Fitting an antibody to a mixed polar and nonpolar site on Moth_0988

A surface that mixes charged side chains with small nonpolar ones poses a double problem. Charges that lose their water need polar partners, while flat alanine patches offer little to grip unless the fit is close. The UPF0102 protein Moth_0988 from Moorella thermoacetica presents such a site to the antibody Fv examined here. All structures and binding effects below are model predictions, and experiments might show something different.

Target sequence: MTMTRRRRGQIGEAAAAALLADSGYRILERNYRCPLGEIDIVAAQGEEIVFIEVRTRSSQTFGTPQESVDGRKRLRLRRLAAYYLGSRGLAGRSCRFDVVAVWLDRQERVAGVEVIKGAF

Starting antibody: VH: QVQLVQSGAEVKKPGASVKVSCKGSGYTFTDSTMHWVRQAPGQRLEWIGEINPEKGTIYYNQKFKGRVTLTVDISASTAYMELSSLRSEDTAVYYCARSEYDVYYGEFIDVWGQGTLVTVSS VL: DVVMTQSPLSLPVTPGEPASISCRSSQSLPKNIRGISLNWYLQKPGQSPQLLIYGLSNRFSGVPDRFSGSGSGTDFTLKISRVEAEDVGVYYCMQSLGDPDTFGQGTKVEIK

Folding the sequences together gives this model.
Amino acid sequence: MTMTRRRRGQIGEAAAAALLADSGYRILERNYRCPLGEIDIVAAQGEEIVFIEVRTRSSQTFGTPQESVDGRKRLRLRRLAAYYLGSRGLAGRSCRFDVVAVWLDRQERVAGVEVIKGAF
Amino acid sequence: QVQLVQSGAEVKKPGASVKVSCKGSGYTFTDSTMHWVRQAPGQRLEWIGEINPEKGTIYYNQKFKGRVTLTVDISASTAYMELSSLRSEDTAVYYCARSEYDVYYGEFIDVWGQGTLVTVSS
Amino acid sequence: DVVMTQSPLSLPVTPGEPASISCRSSQSLPKNIRGISLNWYLQKPGQSPQLLIYGLSNRFSGVPDRFSGSGSGTDFTLKISRVEAEDVGVYYCMQSLGDPDTFGQGTKVEIK
């Protein structure tokens, strides 16, 4: 189960990266880690730096409402983004937080992908 | 060149079971998921379930759970669907169908068997 | 279940004229990466279904270019630019994003 969950996360992240690249995002980093935590994907869209959380779901959850990002997680992600921007000499750059939802079929292959811009 | 050939028509009484076979040729049997779909007279197509011959994973439409069993014999390149506790409303043409997967466009069923008529009458 | 609703259910056409078949899903179907898991099948009289369009708009091998698929969200369309006698049969849309896979009711196309 743990290895299966990790594989699903990897499949979902790869699909998100492919969709974002096809949609005009420039992928800067994947699986960014620092002492404050981790970010699934960091990308640029125009002049904006976009911090992306990937959520992988089964086809059985298709049609249920997406959960919003709670306040504690939002604060943590903002601190993490500031750390990233500072470390890359990008302090002051405009930034945004997006969610990419990836649905997998019964065979754990990509069945659907949705970008939720400005999710937090 | 890809073909799915199914076993012949069957007539059954209520309460009996039926087992339909589906032999694939012209492709590597374990590379594709096998689906089963039925069509009652004048009705829409209805998905029964799928089996992945490589992984052995099986999924059933909950409507049929408990009455349907999907199996494969890899050495014979043959899939089987068994439906038990038959009722008159199970009278239908039963199809096997294989699917392909494209990383950009998803899964699609591309080849169907010729169908097997199963008639359930008292 | 994702409910697929087709219209019309019966479509008499004159050879040489266009035809259009609508398919509506009960839930919005997002893209895979470049397409949507929405496929179209034709069941000719006395035959098993055959694939026409996969991934929303991709014609399967051997399918004439008079067939085209389009749509987004919940609304999808199959178009036949010039109907021929060999196009008679029942057309089905199918989604494979939700569990279980589901088909529309079918649209019977007949020459008038």

Numbering runs sequentially along each chain, without an antibody scheme. Binder residues carry VH or VL, and unlabeled residues belong to the target.

At the start, a target loop places Arg106 among VH Glu50, VL Asp99 and VL Asp101, and Arg109 beside VH Tyr101 and VH Glu107. The antibody's CDR-L1 loop reaches Phe62, the strand containing Ala111 and Val113, and the helix containing Ala18 and Asp22. Each variant is built on, and compared with, the best design so far, called the incumbent.

If VH p.Tyr101Glu, VH p.Gly106Val and VL p.Asp101Gln are introduced, binding is predicted to weaken sharply, so the start remains the incumbent. VH Tyr101 lies against Arg109 and hydrogen-bonds to the Val110 backbone, VH Gly106 grazes Val110, and VL Asp101 forms a salt bridge with Arg106. The variant has no reliable bound arrangement, and no single swap can be blamed.

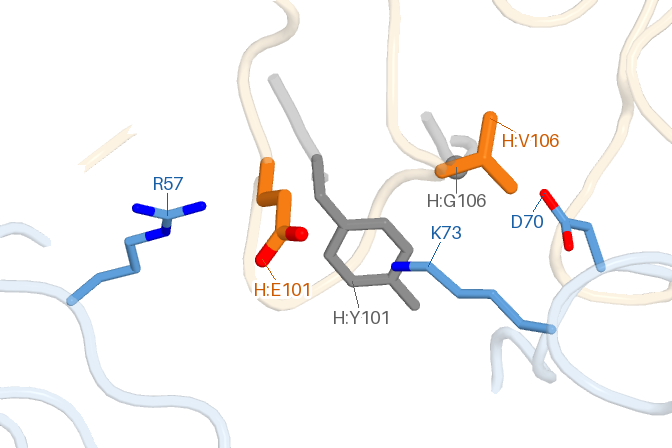
VH p.Tyr101Glu and VH p.Gly106Val, with the old binder overlaid on the new pose, old side chains gray, new ones orange, and target Arg57, Asp70 and Lys73 blue. Only one of the repeated predictions is pictured each time, with dashes for its possible hydrogen bonds; the description keeps to bonds found in a majority of the models.

It seems that VH p.Val103Phe, VL p.Asn32Gly and VL p.Leu97Phe together favor predicted binding, and all three are carried forward. In CDR-H3, VH Val103 has no consistent partner, whereas phenylalanine reaches Ala15 and Ala18. In CDR-L3, VL Phe97 keeps leucine's contacts with Phe62 and Ala111, adds Ser59 and Trp103, and makes a backbone hydrogen bond to Ser59. VL Gly32 gives up asparagine's hydrogen bond to the Ala111 backbone. Broader aromatic packing may outweigh that loss, but the credit belongs to the set.

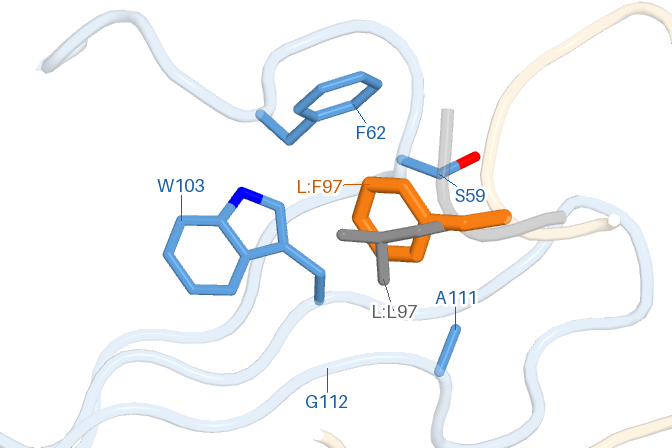
VL p.Leu97Phe with target Ser59, Phe62, Trp103, Ala111 and Gly112.

Were the binder to take on VL p.Lys31Ser, the modeled result would probably be a loss of binding, so lysine stays. Either residue in this CDR-L1 position bonds backbone to backbone with Val113. Elsewhere, VH Thr57 loses its hydrogen bond to Gln107, while packing appears at Ala14 and Phe62. These mixed changes give no clear explanation.

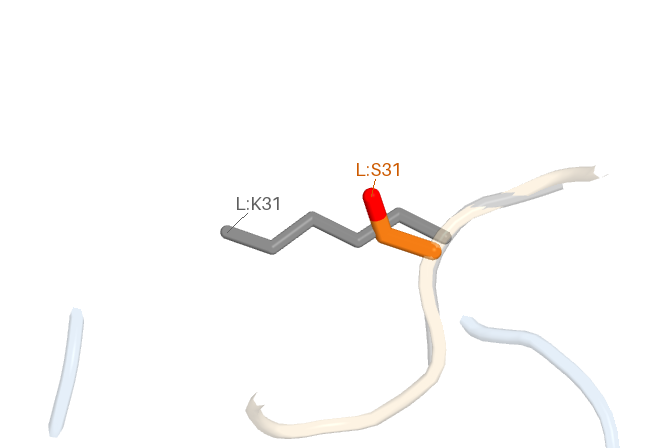
VL p.Lys31Ser, with no target residue near enough to draw.

Predicted affinity after VH p.Lys55Arg, VH p.Phe103Pro and VL p.Arg34Ile is greatly reduced, and the incumbent stands. Beforehand, VH Lys55 hydrogen-bonds to the Gln107 backbone, VH Phe103 covers Ala15 and Ala18, and VL Arg34 pairs with Asp22. Afterward, the antibody cannot be placed with confidence. Removing both a ring and a charge from the same helix is a plausible cause.

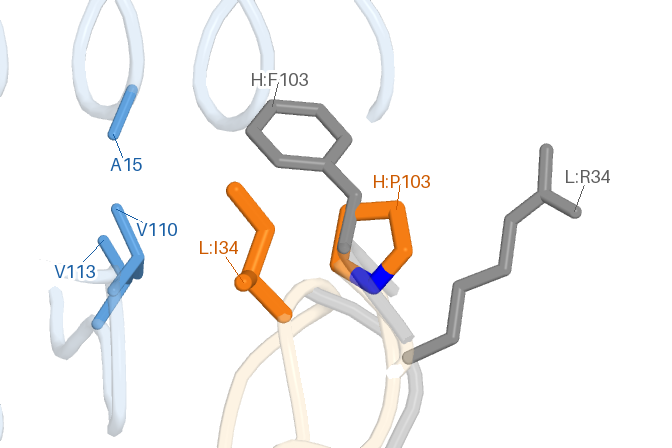
VL p.Arg34Ile and VH p.Phe103Pro with target Ala15, Val110 and Val113, the old binder overlaid on the new pose.

What is modeled next is VL p.Lys31Val, and it appears to impair binding severely, so it is set aside. Lysine's backbone bonds to Val113, but the variant yields no trustworthy complex for comparison. Valine has the same backbone groups, so that contact does not explain the result.

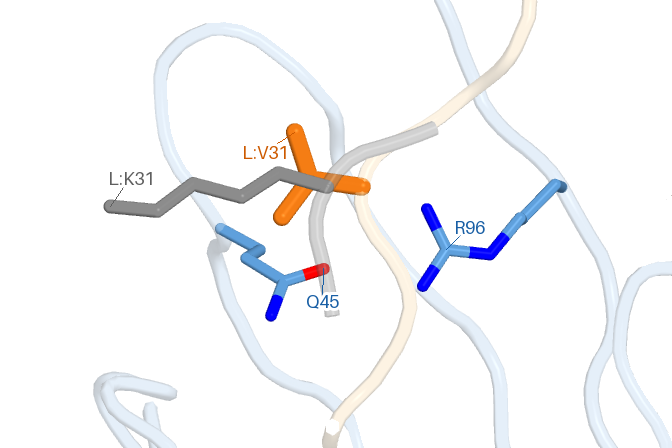
VL p.Lys31Val with target Gln45 and Arg96, the old binder overlaid on the new pose.

If VH p.Thr33Ile is introduced, binding is expected to improve, and this variant becomes the incumbent. The CDR-H1 threonine only brushes Gln107 and Arg109. Isoleucine rests against Gln107, and VH Tyr101 gains packing with Val110. The longer side chain probably fills spare room, a reminder that even a polar residue such as glutamine offers carbon surface.

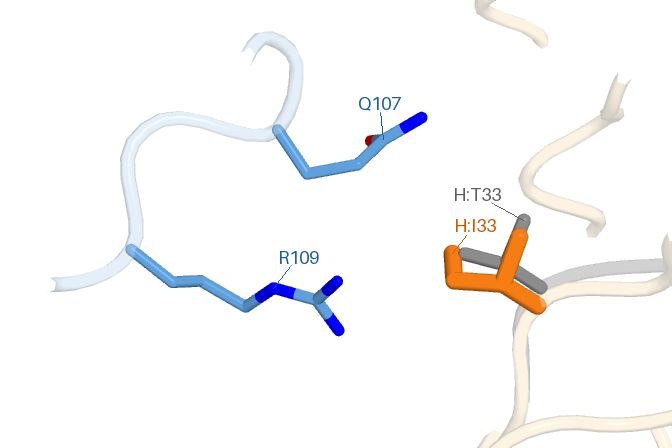
VH p.Thr33Ile with target Gln107 and Arg109.

It seems that VL p.Gly32Trp, placed in the incumbent, is highly unfavorable to predicted binding, and glycine is kept. Glycine skims Ala111, Gly112 and Val113, while the tryptophan variant has no dependable placement. CDR-L1 may run too close to this strand to admit a bulky ring. Sparse contact need not mean free space.

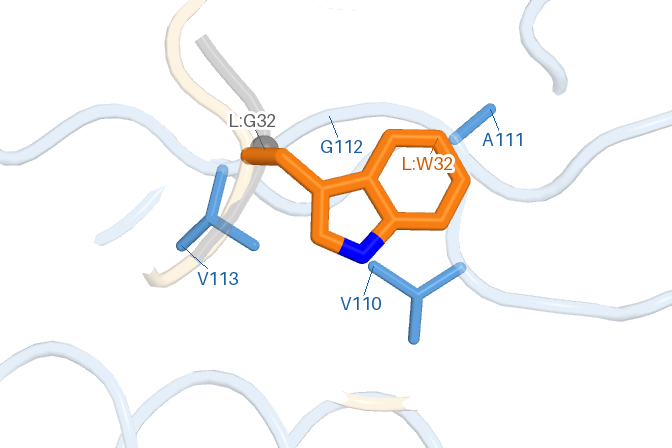
VL p.Gly32Trp with target Val110, Ala111, Gly112 and Val113.

Were the binder to take on VH p.Ile33Thr, VH p.Glu107Tyr and VL p.Gly32Asn, the computed result would be a large loss of binding, so none is adopted. In the incumbent, VH Ile33 meets Gln107, VL Gly32 skirts the strand, and VH Glu107 forms a salt bridge with Arg109 despite lying near the like-charged Asp105. The new contacts are uncertain. Losing the acid may matter, but its effect cannot be separated from the two returns to starting residues.

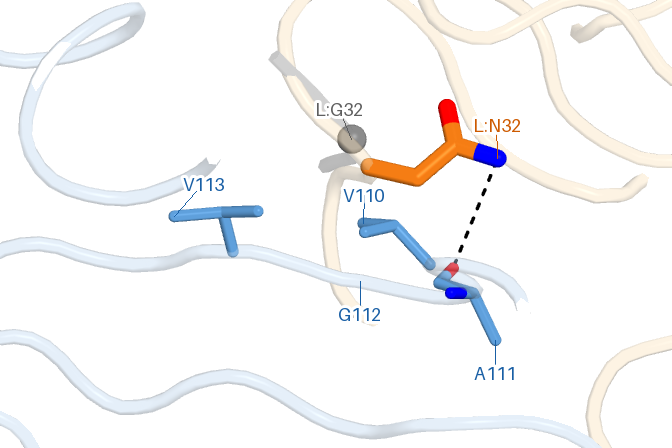
VL p.Gly32Asn with target Val110, Ala111, Gly112 and Val113.

Modeled affinity after VH p.Tyr101Glu and VL p.Ile33Val is much lower, leaving the incumbent in place. The tyrosine lies on Arg109 and Val110 and bonds to the latter's backbone, while the isoleucine spans Ala15, Ala18 and Val113. No credible complex emerges. Glutamate might look like a natural partner for Arg109, but both swaps remove nonpolar surface, which may count for more.

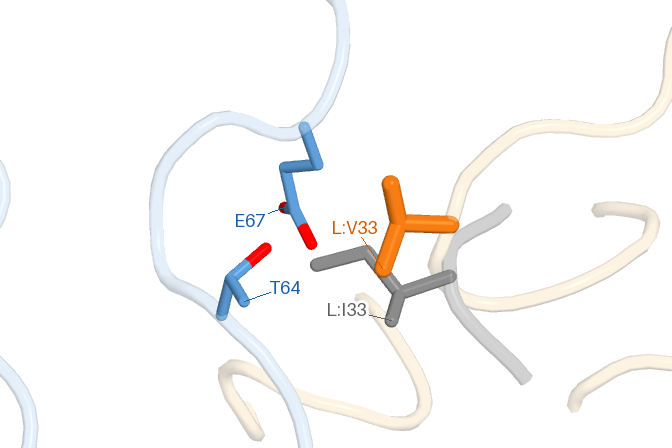
VL p.Ile33Val with target Thr64 and Glu67, the old binder overlaid on the new pose.

What is modeled here is VL p.Ser96Thr with VL p.Asp101Ala, and the pair appears to enhance binding, so both join the incumbent. Serine has no stable contact, whereas threonine lightly touches Arg106. Alanine gives up aspartate's salt bridge to that arginine, VL Asp99 loses its own, and the VL Gly98 backbone gains a hydrogen bond to it. Burying acids costs hydration, and with VH Glu50 already paired to Arg106, a neutral partner may be the better bargain.

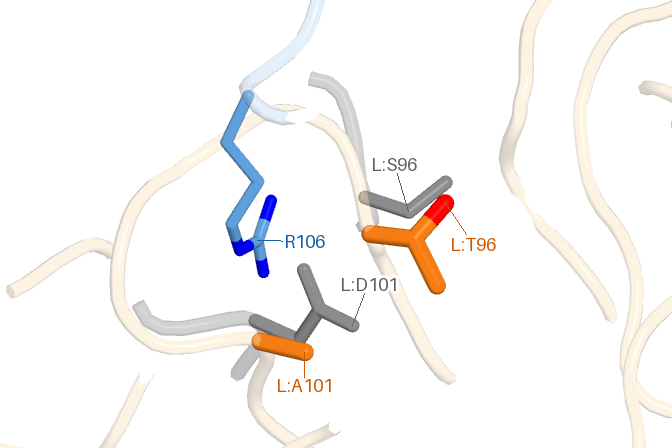
VL p.Asp101Ala and VL p.Ser96Thr with target Arg106.

If VH p.Glu50Gly, VL p.Phe97Tyr and VL p.Ala101Tyr are introduced, predicted binding weakens drastically, and the set is dropped. VH Glu50 holds Arg106 and Gln107, VL Phe97 nestles among Ser59, Phe62, Trp103 and Ala111, and VL Ala101 just reaches Arg106. With no reliable structure for the variant, lost charge pairing and crowding by the tyrosines both remain possible causes.

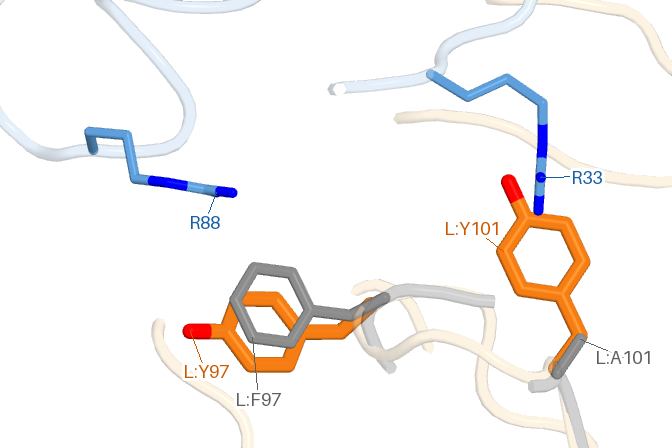
VL p.Phe97Tyr and VL p.Ala101Tyr with target Arg33 and Arg88, the old binder overlaid on the new pose.

It seems that VL p.Arg34Ile alone is strongly unfavorable to modeled binding, so arginine stays. Its salt bridge from CDR-L1 to Asp22 gives way to a glancing contact. New interactions elsewhere, including VL Ile33 with Leu19 and VL Asp99 with Gln60, do not compensate. The helix's acid evidently favors a positive partner, a role that hydrocarbon cannot fill.

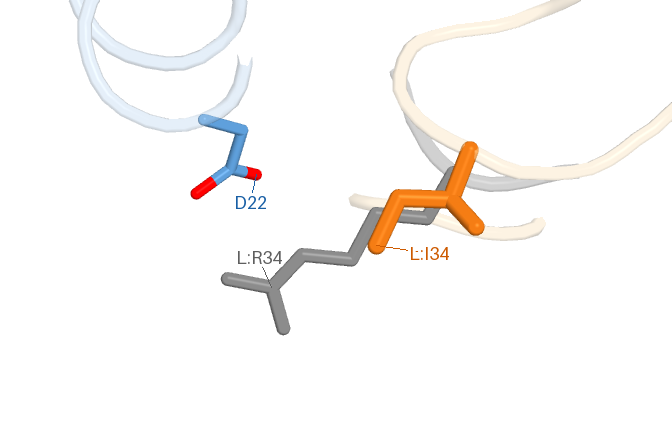
VL p.Arg34Ile with target Asp22.

Were the binder to take on VH p.Glu50Gln, the predicted result would be a steep loss of binding, and glutamate is retained. In this CDR-H2 position, glutamine still hydrogen-bonds to Arg106 but loses the salt bridge, the packing and the bond to Gln107. VH Trp47 also releases Arg106, and VH Thr57 releases Gln107. Because the two side chains are nearly the same size, charge is the likely difference.

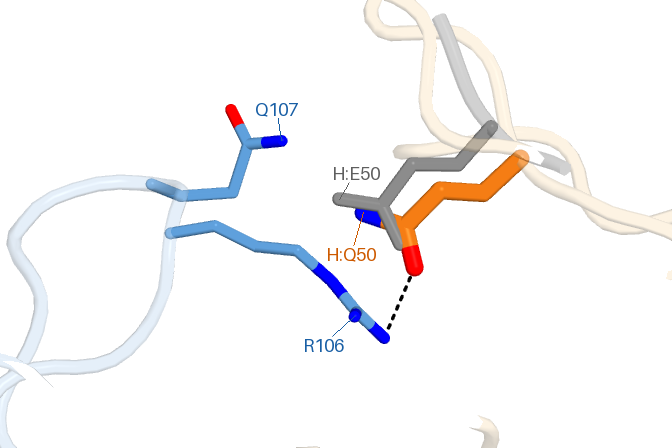
VH p.Glu50Gln with target Arg106 and Gln107.

Computed affinity after VL p.Ser28Tyr is reduced, so the incumbent holds. This CDR-L1 serine grazes Phe62, and tyrosine makes only faint contact with Gly63, Thr64 and Glu114. Among other shifts, VL Pro30 trades Phe62 and Gly112 for Trp103, and VL Ile33 leaves Val113. The ring may disturb its loop without finding a firm seat.

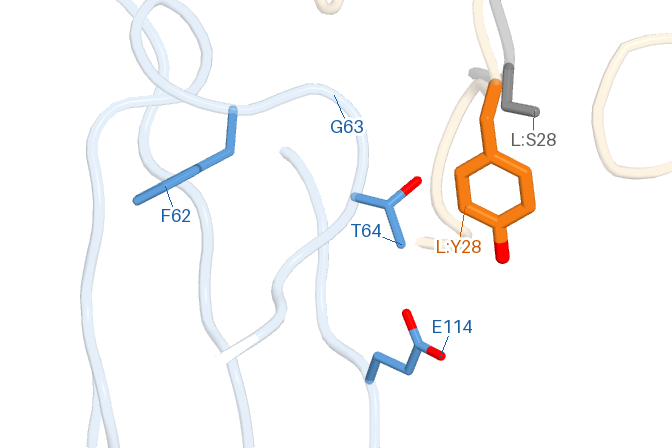
VL p.Ser28Tyr with target Phe62, Gly63, Thr64 and Glu114.

What is modeled now is VL p.Lys31Val on the current incumbent, and it appears to leave binding about the same, so lysine remains. The backbone bond to Val113 survives, and packing elsewhere shows both gains and losses. The same swap is very costly before VH Ile33, VL Thr96 and VL Ala101 are present. The contacts do not reveal why, but a verdict on one background may not transfer to another.

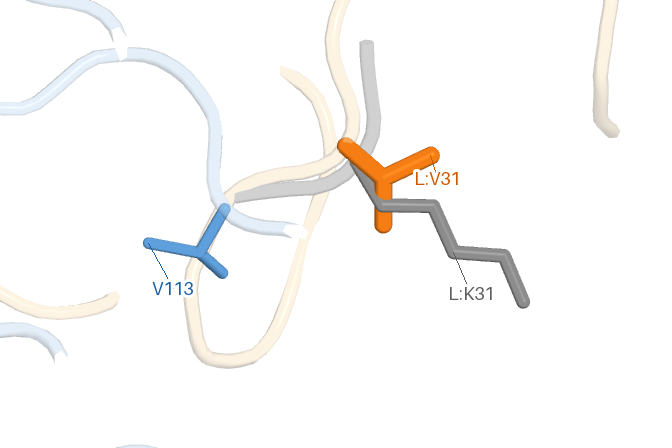
VL p.Lys31Val with target Val113.

If VL p.Ser37Val is introduced, binding is predicted to improve, and the swap is carried forward. The CDR-L1 serine has no lasting contact, and valine only just meets Ala111. VL Phe97, however, gains packing with Asp105 and a backbone hydrogen bond to Arg106, while VL Pro30 leaves Gly112. The benefit may be indirect, with valine helping to position CDR-L3.

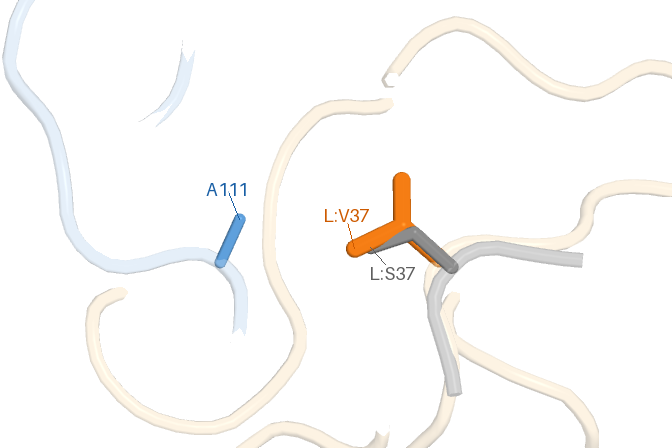
VL p.Ser37Val with target Ala111.

It seems that VL p.Pro30Leu with VL p.Gly98Trp is very unfavorable to computed binding, and neither is kept. The proline sits against Phe62 and Ala111, and the glycine's backbone bonds to Arg106. The variant has no convincing bound pose. Proline restricts a backbone and glycine permits unusual turns, so either swap could distort its loop.

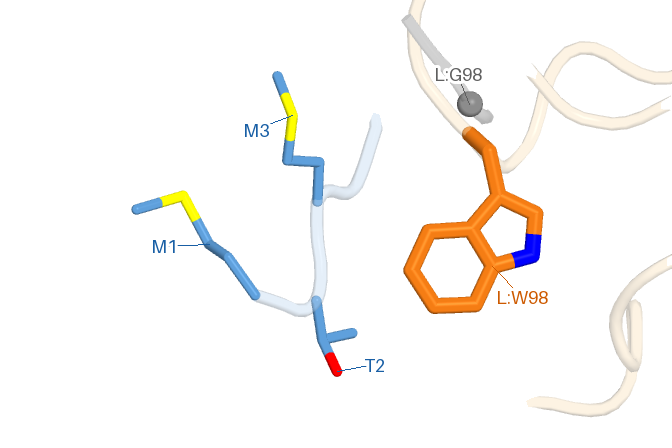
VL p.Gly98Trp with target Met1, Thr2 and Met3, the old binder overlaid on the new pose.

The best design of the series combines VH p.Thr33Ile and VH p.Val103Phe with VL p.Asn32Gly, VL p.Ser37Val, VL p.Ser96Thr, VL p.Leu97Phe and VL p.Asp101Ala. It ranks far above the start in predicted binding, and its interface is modeled with confidence.

Final antibody: VH: QVQLVQSGAEVKKPGASVKVSCKGSGYTFTDSIMHWVRQAPGQRLEWIGEINPEKGTIYYNQKFKGRVTLTVDISASTAYMELSSLRSEDTAVYYCARSEYDFYYGEFIDVWGQGTLVTVSS VL: DVVMTQSPLSLPVTPGEPASISCRSSQSLPKGIRGIVLNWYLQKPGQSPQLLIYGLSNRFSGVPDRFSGSGSGTDFTLKISRVEAEDVGVYYCMQTFGDPATFGQGTKVEIK

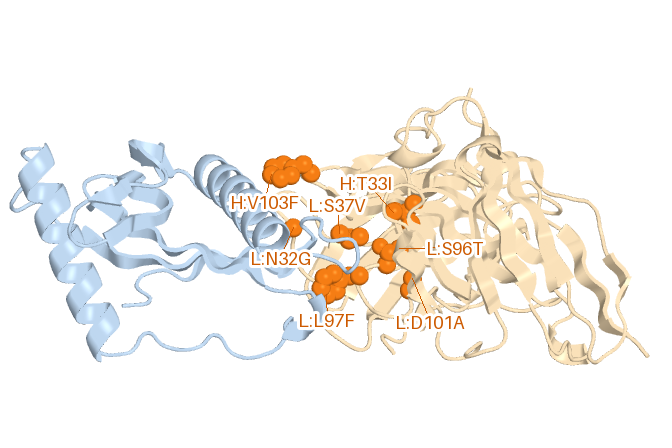
The final complex, with the target pale blue, the binder pale orange and side chains that differ from the start as orange spheres.

The predictions favor a binder with well-placed charges. The clearest cases are an acid at VH 50 for Arg106 and arginine at VL 34 for Asp22, where neutral replacements are very costly. Around Arg106, extra acids appear dispensable: the best design surrounds it with the rings of VH Trp47 and VH Tyr59 and the backbone of VL 96 to 98.

They also favor nonpolar, branched side chains at VH 33, against Gln107, and at VL 37, near Ala111. Phenylalanines at VH 103 on the alanine-rich helix and VL 97 beside Phe62 belong to the preferred pattern, as do VH Tyr101 and VH Glu107 at Arg109 and VL Ile33 between helix and strand, although the evidence for these comes from combined swaps.

The models argue against large rings at VL 28 and VL 32, and against replacing VL Pro30 and VL Gly98 together with bulkier residues. They favor keeping CDR-L1 close along the target strand, with the backbone of VL 31 bonded to Val113.